The target is a BRCT domain-containing protein from Spirochaetia.

Target sequence: MESGEEYEPLFAGEVWSVTGSFETFNPRSLALKEIEKRGGRTTGTISGKTTHLLAGRGAGSKLQQAQSLGVIIVDEEQFLKLLEGE

Starting nanobody, numbered sequentially along the chain: QVQLQESGGGLVQPGGSLRLSCSASGSSSSSYRNGWYRQALGKQRELVANIYSNGITLYIDSVKGRFTISRDNAKNMVYLQMNSLKPEDTAVYFCNAYRRRSPGSYSYDEYWGQGTQVTVSS

Folding the sequences together gives this model.
Amino acid sequence: MESGEEYEPLFAGEVWSVTGSFETFNPRSLALKEIEKRGGRTTGTISGKTTHLLAGRGAGSKLQQAQSLGVIIVDEEQFLKLLEGE
Amino acid sequence: QVQLQESGGGLVQPGGSLRLSCSASGSSSSSYRNGWYRQALGKQRELVANIYSNGITLYIDSVKGRFTISRDNAKNMVYLQMNSLKPEDTAVYFCNAYRRRSPGSYSYDEYWGQGTQVTVSS
């Protein structure tokens, strides 16, 4: 499989959810785009298939669900560093 | 082709430590990302830790402070140092790698090892 896109598939095989409010990614759909550009799948729910949660301010019940299911929790600062290292 | 092989699993008492290794053969190119997954009997495989090409590491909350993923690109090795082991860490541990399919391509190939058993029991 070959991609013509500029972005390396950094998140290939990962399933990310995004919740809460962010400083840079406002609206948070901008973060969904960054994940998808790099080969990640996105979901609106936390389930056994979810691998990562990008959690902003006020993350609420999705954060608690992710913690109980062993989902990797990433804050905005960490996410920006991941994107930066391309 | 790249082949991955895990080693370092075994039986250990609660509170003990193990270091898992994952060797890669067949290519000298670095991975976009390496990871460790685990699968307990009767459960789905879950991601435990990632290390990305820029050195950023991420962990599930239940292993933070106890497990450390690291990589030695010169030796084509990825490690998982597991300290303060608990019975709930009992599982088969798998390493994986995502690598560029060809020079100049943004496509990737995914590689998995065969797994190594870790059993934490009193």
């Amino acid at each position: 499989m070959e991609s013509g896109e500029e972005y390396e598939p950094l998140f290939a095989g990962e399933v990310w959810s995004v919740t809460g409010s962010f400083e840079t990614f406002n609206p948070r759909s901008l973060a969904l785009k960054e994940i998808e550009k790099r080969g990640g799948r996105t979901t609106g729910t936390i389930s056994g298939k979810t691998t990562h949660l990008l959690a902003g301010r006020g993350a609420g019940s999705k954060l608690q669900q992710a913690q109980s299911l062993g989902v990797i929790i990433v804050d905005e600062e960490q996410f920006l560093k991941l994107l930066e290292g391309e | 082709q790249v082949q991955l092989q895990e080693s370092g699993g075994g039986l250990v008492q609660p509170g003990g430590s193990l270091r898992l290794s994952c060797s890669a053969s067949g290519s000298s190119s670095s991975s976009y990302r390496n990871g460790w997954y685990r699968q307990a009997l009767g459960k789905q495989r879950e991601l435990v830790a990632n290390i990305y090409s820029n050195g950023i590491t991420l962990y599930i909350d239940s292993v933070k402070g106890r497990f450390t993923i690291s990589r030695d690109n010169a030796k084509n090795m990825v490690y998982l140092q597991m300290n303060s082991l608990k019975p709930e860490d009992t599982a088969v541990y798998f390493c994986n790698a995502y690598r560029r399919r060809s020079p100049g391509s943004y496509s990737y190939d995914e590689y998995w090892g065969q797994g190594t058993q870790v059993t934490v029991s009193s």

All structures and binding effects here are computed, and only experiments could confirm them.

## Positions 100 and 107

We begin with two substitutions in the binder's CDR3: lysine in place of Arg100, which forms a salt bridge with the target's Glu8, and tyrosine in place of Ser107, which makes no steady contact. Scoring the pair suggests essentially unchanged binding. Lysine keeps the bridge and tyrosine finds no lasting partner, so the starting design remains the parent, our best so far.

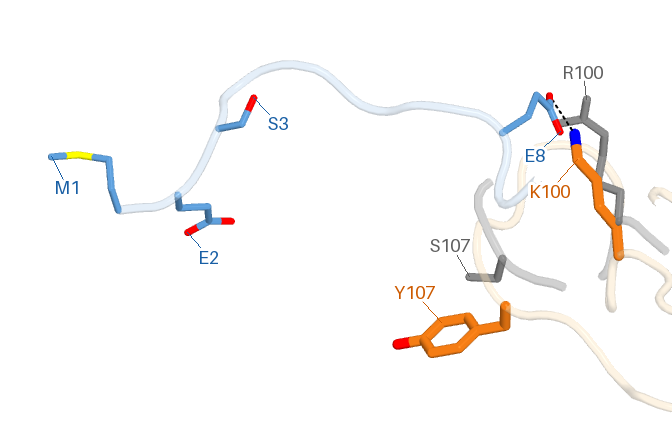
Lys100 and Tyr107 with target Met1, Glu2, Ser3 and Glu8; old side chains are gray, new ones orange and target residues blue. In every panel, a dashed line is a polar contact in that particular model; the text follows the consensus of the predictions, so the two can differ.

## Positions 32 and 108

Next comes phenylalanine in place of CDR1's Tyr32, which rests on the target's Glu8 and Pro9, with tryptophan in place of CDR3's Tyr108, which rests on its Pro9 and Ala12. The predicted effect on binding is favorable. Phe32 extends its reach to target Leu10 and Ala12, while Trp108 keeps the same partners. This largely nonpolar stretch of loop may suit more hydrophobic rings, though we cannot divide the credit. Both substitutions enter the parent.

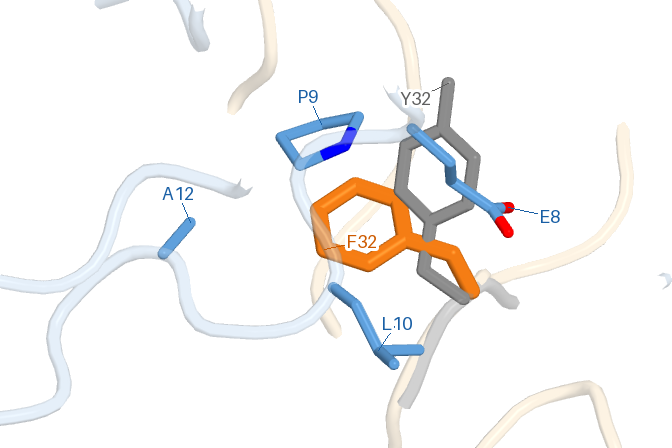
Phenylalanine in place of Tyr32, beside target Glu8, Pro9, Leu10 and Ala12.

## Positions 32 and 54

This candidate has asparagine in place of Phe32, the ring on that loop, and tryptophan in place of CDR2's Asn54, which hydrogen-bonds to the backbone of target Lys81 and Leu82. The computed effect is a large reduction in binding. Asn32 trades its packing for a hydrogen bond to target Glu8, and Trp54 lies against target Gly85 and Glu86 without the backbone bonds. Either change could be costly, and we keep neither.

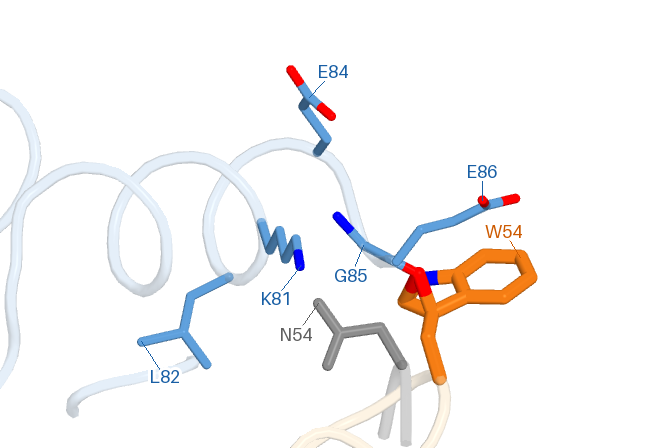
Tryptophan in place of Asn54, near target Lys81, Leu82, Gly85 and Glu86.

## Positions 52 and 54

Now we put aspartate in place of Asn54 and leucine in place of Tyr52. That CDR2 tyrosine sits against the target's Leu10, Phe11, Glu14 and Leu82, and hydrogen-bonds to its Glu14 and His52. The modelled complex appears far less stable than the parent's. No reliable binding arrangement emerges, so we have no new contacts to interpret, and the parent stays.

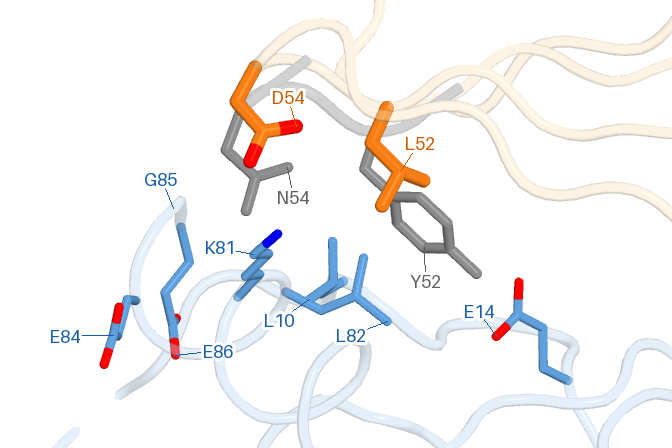
Leu52 and Asp54 with target Leu10, Glu14, Lys81 and Leu82.

## Position 106

Here is leucine in place of CDR3's Tyr106, which leans on target Glu6. It probably makes little difference to predicted binding. Leucine only grazes target Glu6, Tyr7 and Pro9, suggesting that the ring contributes little here. The parent keeps its tyrosine.

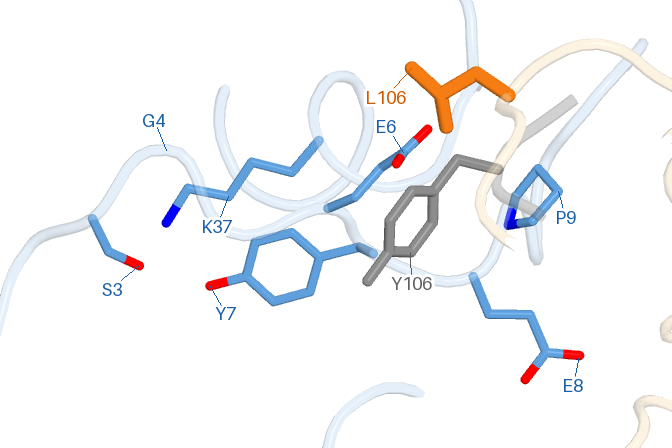
Leucine in place of Tyr106, near target Glu6, Tyr7 and Pro9.

## Positions 98 and 100

Staying in CDR3, we try glutamate in place of Tyr98, which covers target Ala12, and serine in place of Arg100, which lies along target Glu8. Scoring suggests much poorer binding. The binder shifts: Glu98 hardly reaches target Ala12 and Gly13, Ser100 meets Pro9 instead of Glu8, and the binder's Phe32 loses most of its packing. Making the binder more negative beside an acidic loop plausibly hurts. We drop both.

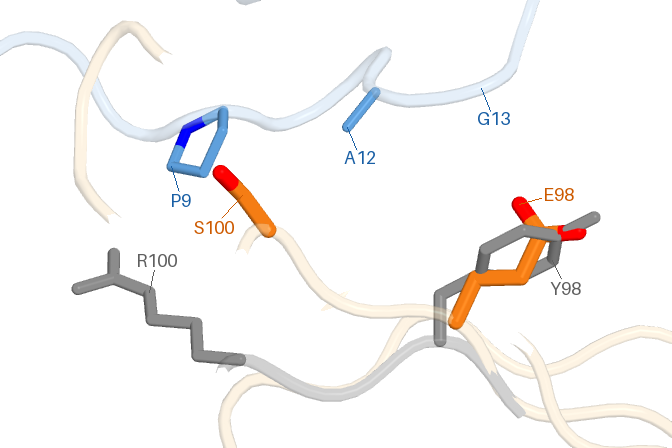
Glu98 and Ser100 near target Pro9, Ala12 and Gly13, with the old binder laid onto the new pose.

## Positions 54 and 56

Back in CDR2, we have serine in place of Asn54 and valine in place of Ile56. Both old residues meet the target's Lys81 and Leu82, the first through backbone hydrogen bonds, the second through packing. The computed call is favorable. Valine keeps that packing, and serine settles against target Gly85 without the hydrogen bonds. Smaller side chains may fit this helix end more comfortably, although neither is tested alone. This becomes the parent.

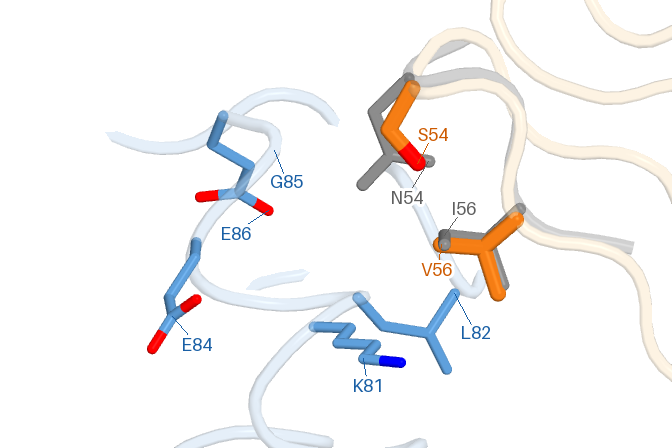
Ser54 and Val56 against target Lys81, Leu82 and Gly85.

## Position 100

We now take lysine in place of Arg100 on its own, at the salt bridge to target Glu8. The predicted effect against the parent is neutral. Lysine preserves the bridge and touches target Pro9, so either positive side chain seems to serve. Arginine stays.

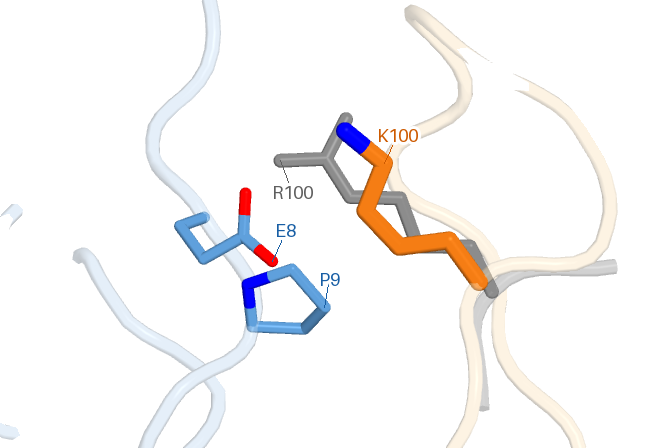
Lysine in place of Arg100, with target Glu8 and Pro9.

## Position 33

Consider leucine in place of CDR1's Arg33, which hydrogen-bonds to the backbone of target Leu10 and Ala12 and forms a salt bridge with Glu14. The modelled complex appears much less stable. Leucine holds no steady contact, and the binder's Arg100 also loses target Glu8. With neither charge nor side-chain hydrogen-bond donors, leucine presumably cannot anchor this loop. We keep the parent.

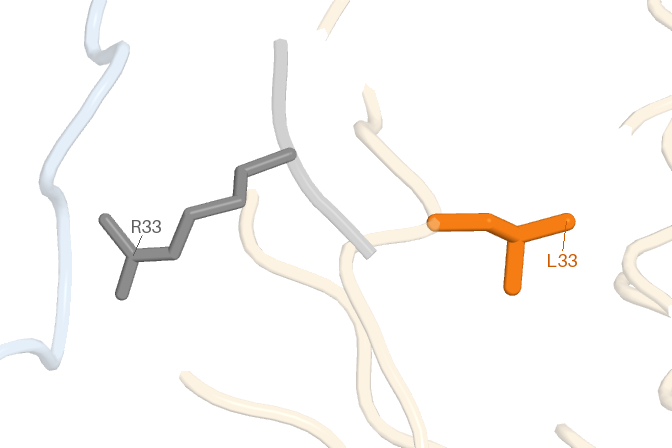
Leucine in place of Arg33, with the old binder laid onto the new pose and no target residue close enough to draw.

## Position 52

This time leucine in place of Tyr52 comes alone. The tyrosine packs among target Leu10, Phe11 and Leu82 and hydrogen-bonds to Glu14 and His52. The substitution probably impairs predicted binding severely. Again the model cannot place the binder with confidence, so this change suffices without Asp54. The site likely needs the ring, its hydroxyl or both, and tyrosine stays.

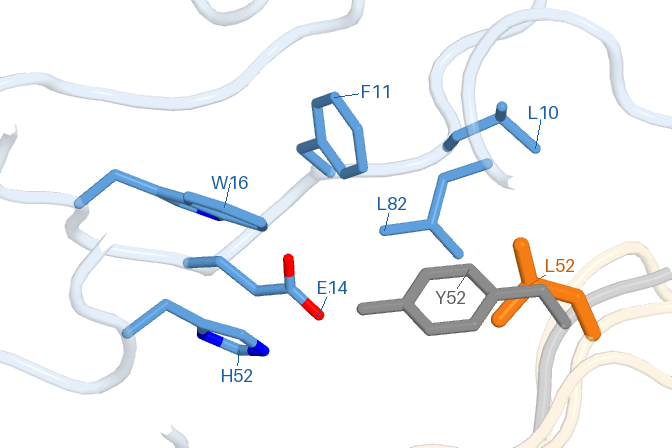
Leucine in place of Tyr52, with target Leu10, Phe11, Glu14, His52 and Leu82.

## Positions 32 and 59

Next is histidine in place of Phe32, which spans target Glu8, Pro9, Leu10 and Ala12, with arginine in place of CDR2's Tyr59, which only brushes target Ile72 and Ile73. Scoring suggests far poorer binding. His32 hydrogen-bonds to target Glu8 and still touches Pro9, but gives up Leu10 and Ala12; Arg59 stays marginal. The lost nonpolar packing is a plausible cause, though not an isolated one. Neither is kept.

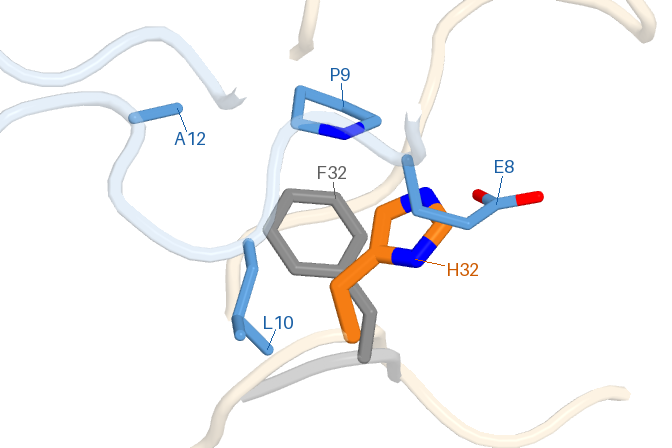
Histidine in place of Phe32, beside target Glu8, Pro9, Leu10 and Ala12.

## Position 33

Now we try lysine in place of Arg33, the partner of target Glu14 and of the Leu10 and Ala12 backbone. The predicted verdict is favorable. Lysine retains all these interactions, and the binder's Tyr98 gains target Gly13, while its Tyr52 loses target Phe11 and His52. A positive hydrogen-bond donor seems to be what matters, but the contacts don't explain lysine's advantage. Lys33 joins the parent.

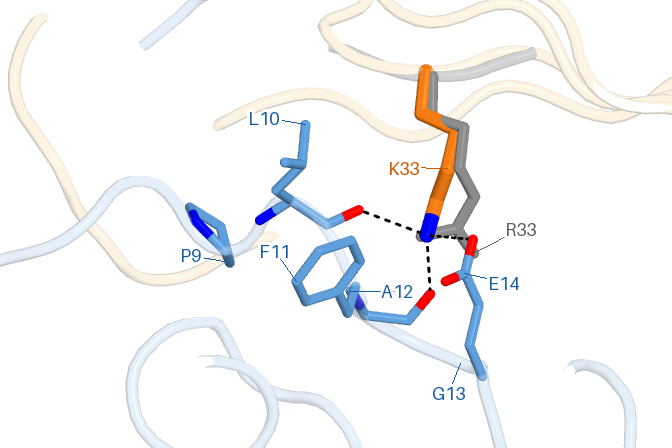
Lysine in place of Arg33, with target Leu10, Ala12 and Glu14.

## Positions 98 and 106

This candidate combines glutamate in place of Tyr98, which covers target Ala12 and Gly13, with leucine in place of Tyr106, which lies on target Glu6 and Tyr7. The computed effect is a steep reduction in binding. Glu98 makes only glancing contact, and Leu106 none that lasts. Since Leu106 was tolerated in an earlier parent, suspicion falls on the glutamate, a charge facing a nonpolar patch. The parent is unchanged.

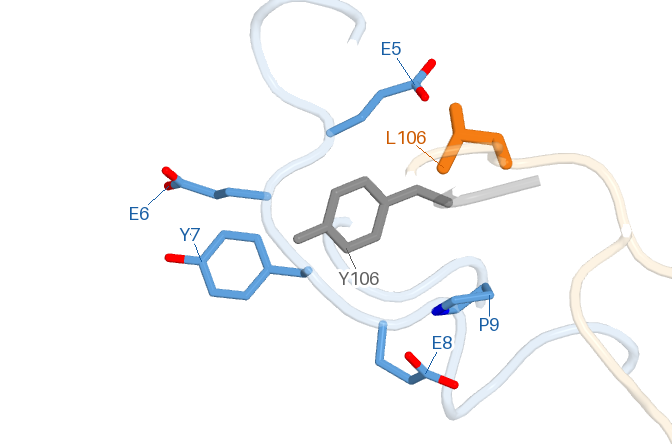
Leucine in place of Tyr106, near target Glu6, Tyr7 and Pro9.

## Position 54

Take tyrosine in place of Ser54, which sits against target Gly85. The modelled complex appears less stable than the parent's. The ring adds contacts with target Leu10 and Glu86, so more contact need not mean better predicted binding. Bulk may be awkward at this helix end, and serine stays.

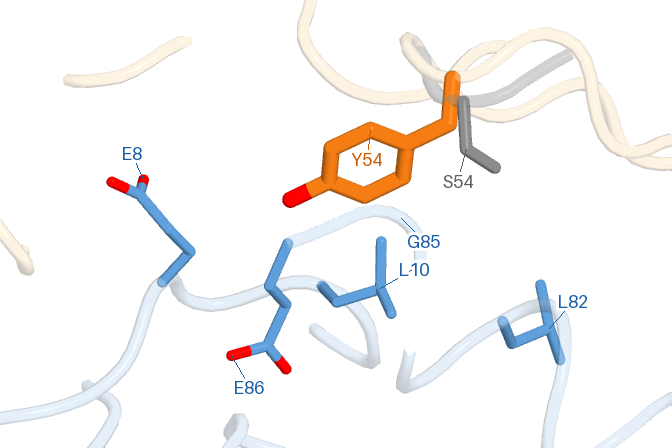
Tyrosine in place of Ser54, near target Leu10, Gly85 and Glu86.

## Positions 57 and 100

Here we pair tryptophan in place of CDR2's Thr57, which just grazes target Gln78, with lysine in place of Arg100, the partner of target Glu8. Together they probably weaken predicted binding greatly. Lysine keeps the salt bridge, and tryptophan finds no steady partner. Lysine's earlier neutrality points toward Trp57, although the contacts don't show why. We discard the pair.

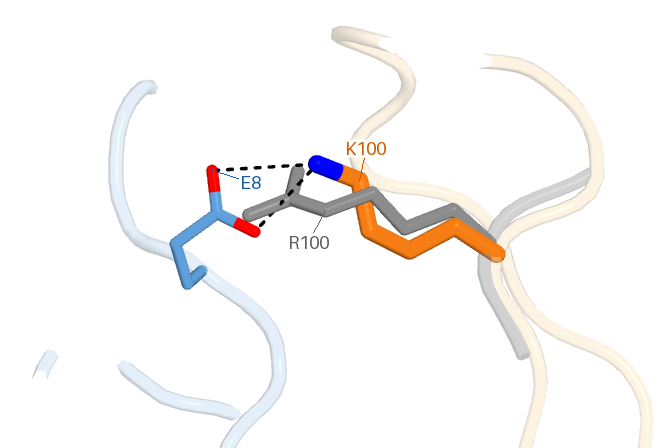
Lysine in place of Arg100, with target Glu8.

## Positions 32 and 54

We turn to methionine in place of Phe32, the ring spanning target Glu8 to Ala12, and lysine in place of Ser54, next to target Gly85. Scoring suggests poorer binding. Met32 holds only target Pro9, while Lys54 still touches Gly85 and gains no salt bridge. A flexible chain may cover the loop less well than a ring, and length at 54 may also cost something. The parent stands.

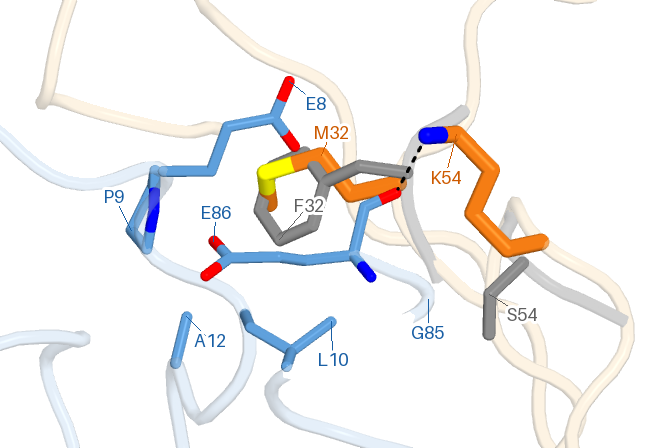
Met32 and Lys54 with target Glu8, Pro9, Leu10, Ala12 and Gly85.

## Position 56

Now comes tyrosine in place of Val56, which rests on target Lys81 and Leu82. The computed call is neutral. Tyrosine keeps both partners and adds target Gln78, so this helix face seems to accommodate a larger group without rewarding it. Valine stays.

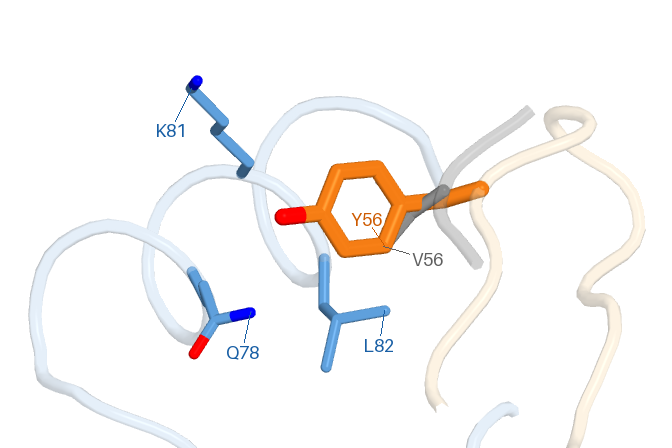
Tyrosine in place of Val56, against target Gln78, Lys81 and Leu82.

## Positions 98 and 106

This candidate has leucine in place of Tyr98, over target Ala12 and Gly13, and arginine in place of Tyr106, over target Glu6 and Tyr7. The predicted effect is a reduction in binding. Leu98 keeps only target Ala12, and Arg106 swaps packing for hydrogen bonds to the backbone of target Tyr7 and Lys37. Those bonds apparently do not make up for the lost rings, and we keep neither substitution.

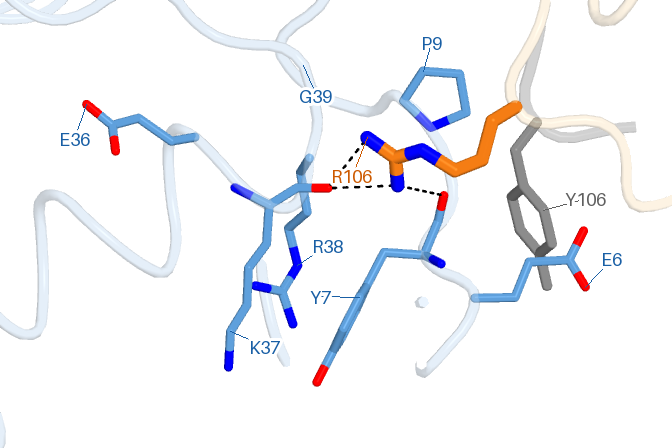
Arginine in place of Tyr106, near target Glu6, Tyr7 and Lys37.

## The overall design and the target's preferences

The best design carries Phe32, Lys33, Ser54, Val56 and Trp108. It is predicted to bind far better than the starting nanobody, with a confidently modelled interface.

Final sequence: QVQLQESGGGLVQPGGSLRLSCSASGSSSSSFKNGWYRQALGKQRELVANIYSSGVTLYIDSVKGRFTISRDNAKNMVYLQMNSLKPEDTAVYFCNAYRRRSPGSYSWDEYWGQGTQVTVSS

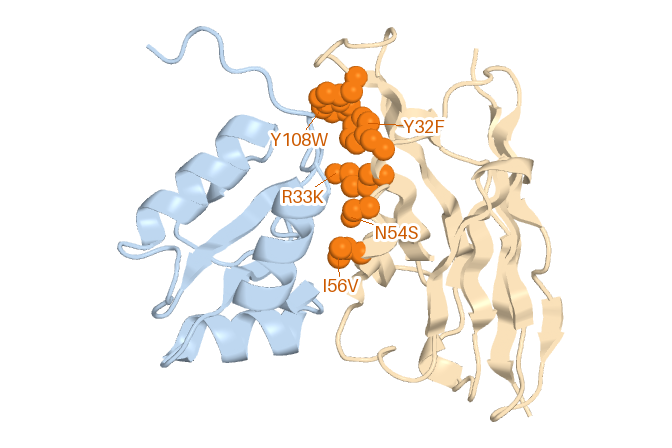
The final complex, with the target pale blue, the binder pale orange and side chains that differ from the start as orange spheres.

So what do the predictions favor? The clearest preferences are a positive hydrogen-bond donor at binder position 33, best lysine, for target Glu14 and the nearby backbone, and tyrosine at 52, packing on target Leu10 and Leu82 while bonding to Glu14. Leucine at either position is heavily penalized.

Along the target loop from Glu8 to Gly13, the predictions favor aromatic cover from the binder's Phe32, Tyr98 and Trp108, with arginine or lysine at 100 facing target Glu8, though the evidence for the rings comes from paired substitutions. At the target's final helix, they favor a small residue at binder position 54 and accept valine or tyrosine at 56. The binder's Leu47, Leu58 and Ile60 pack around target Ile72, but remain untested.

The changes to avoid, on these predictions, are bulk at binder position 54 and, less certainly because they never come alone, polar residues at 32, glutamate at 98 and tryptophan at 57.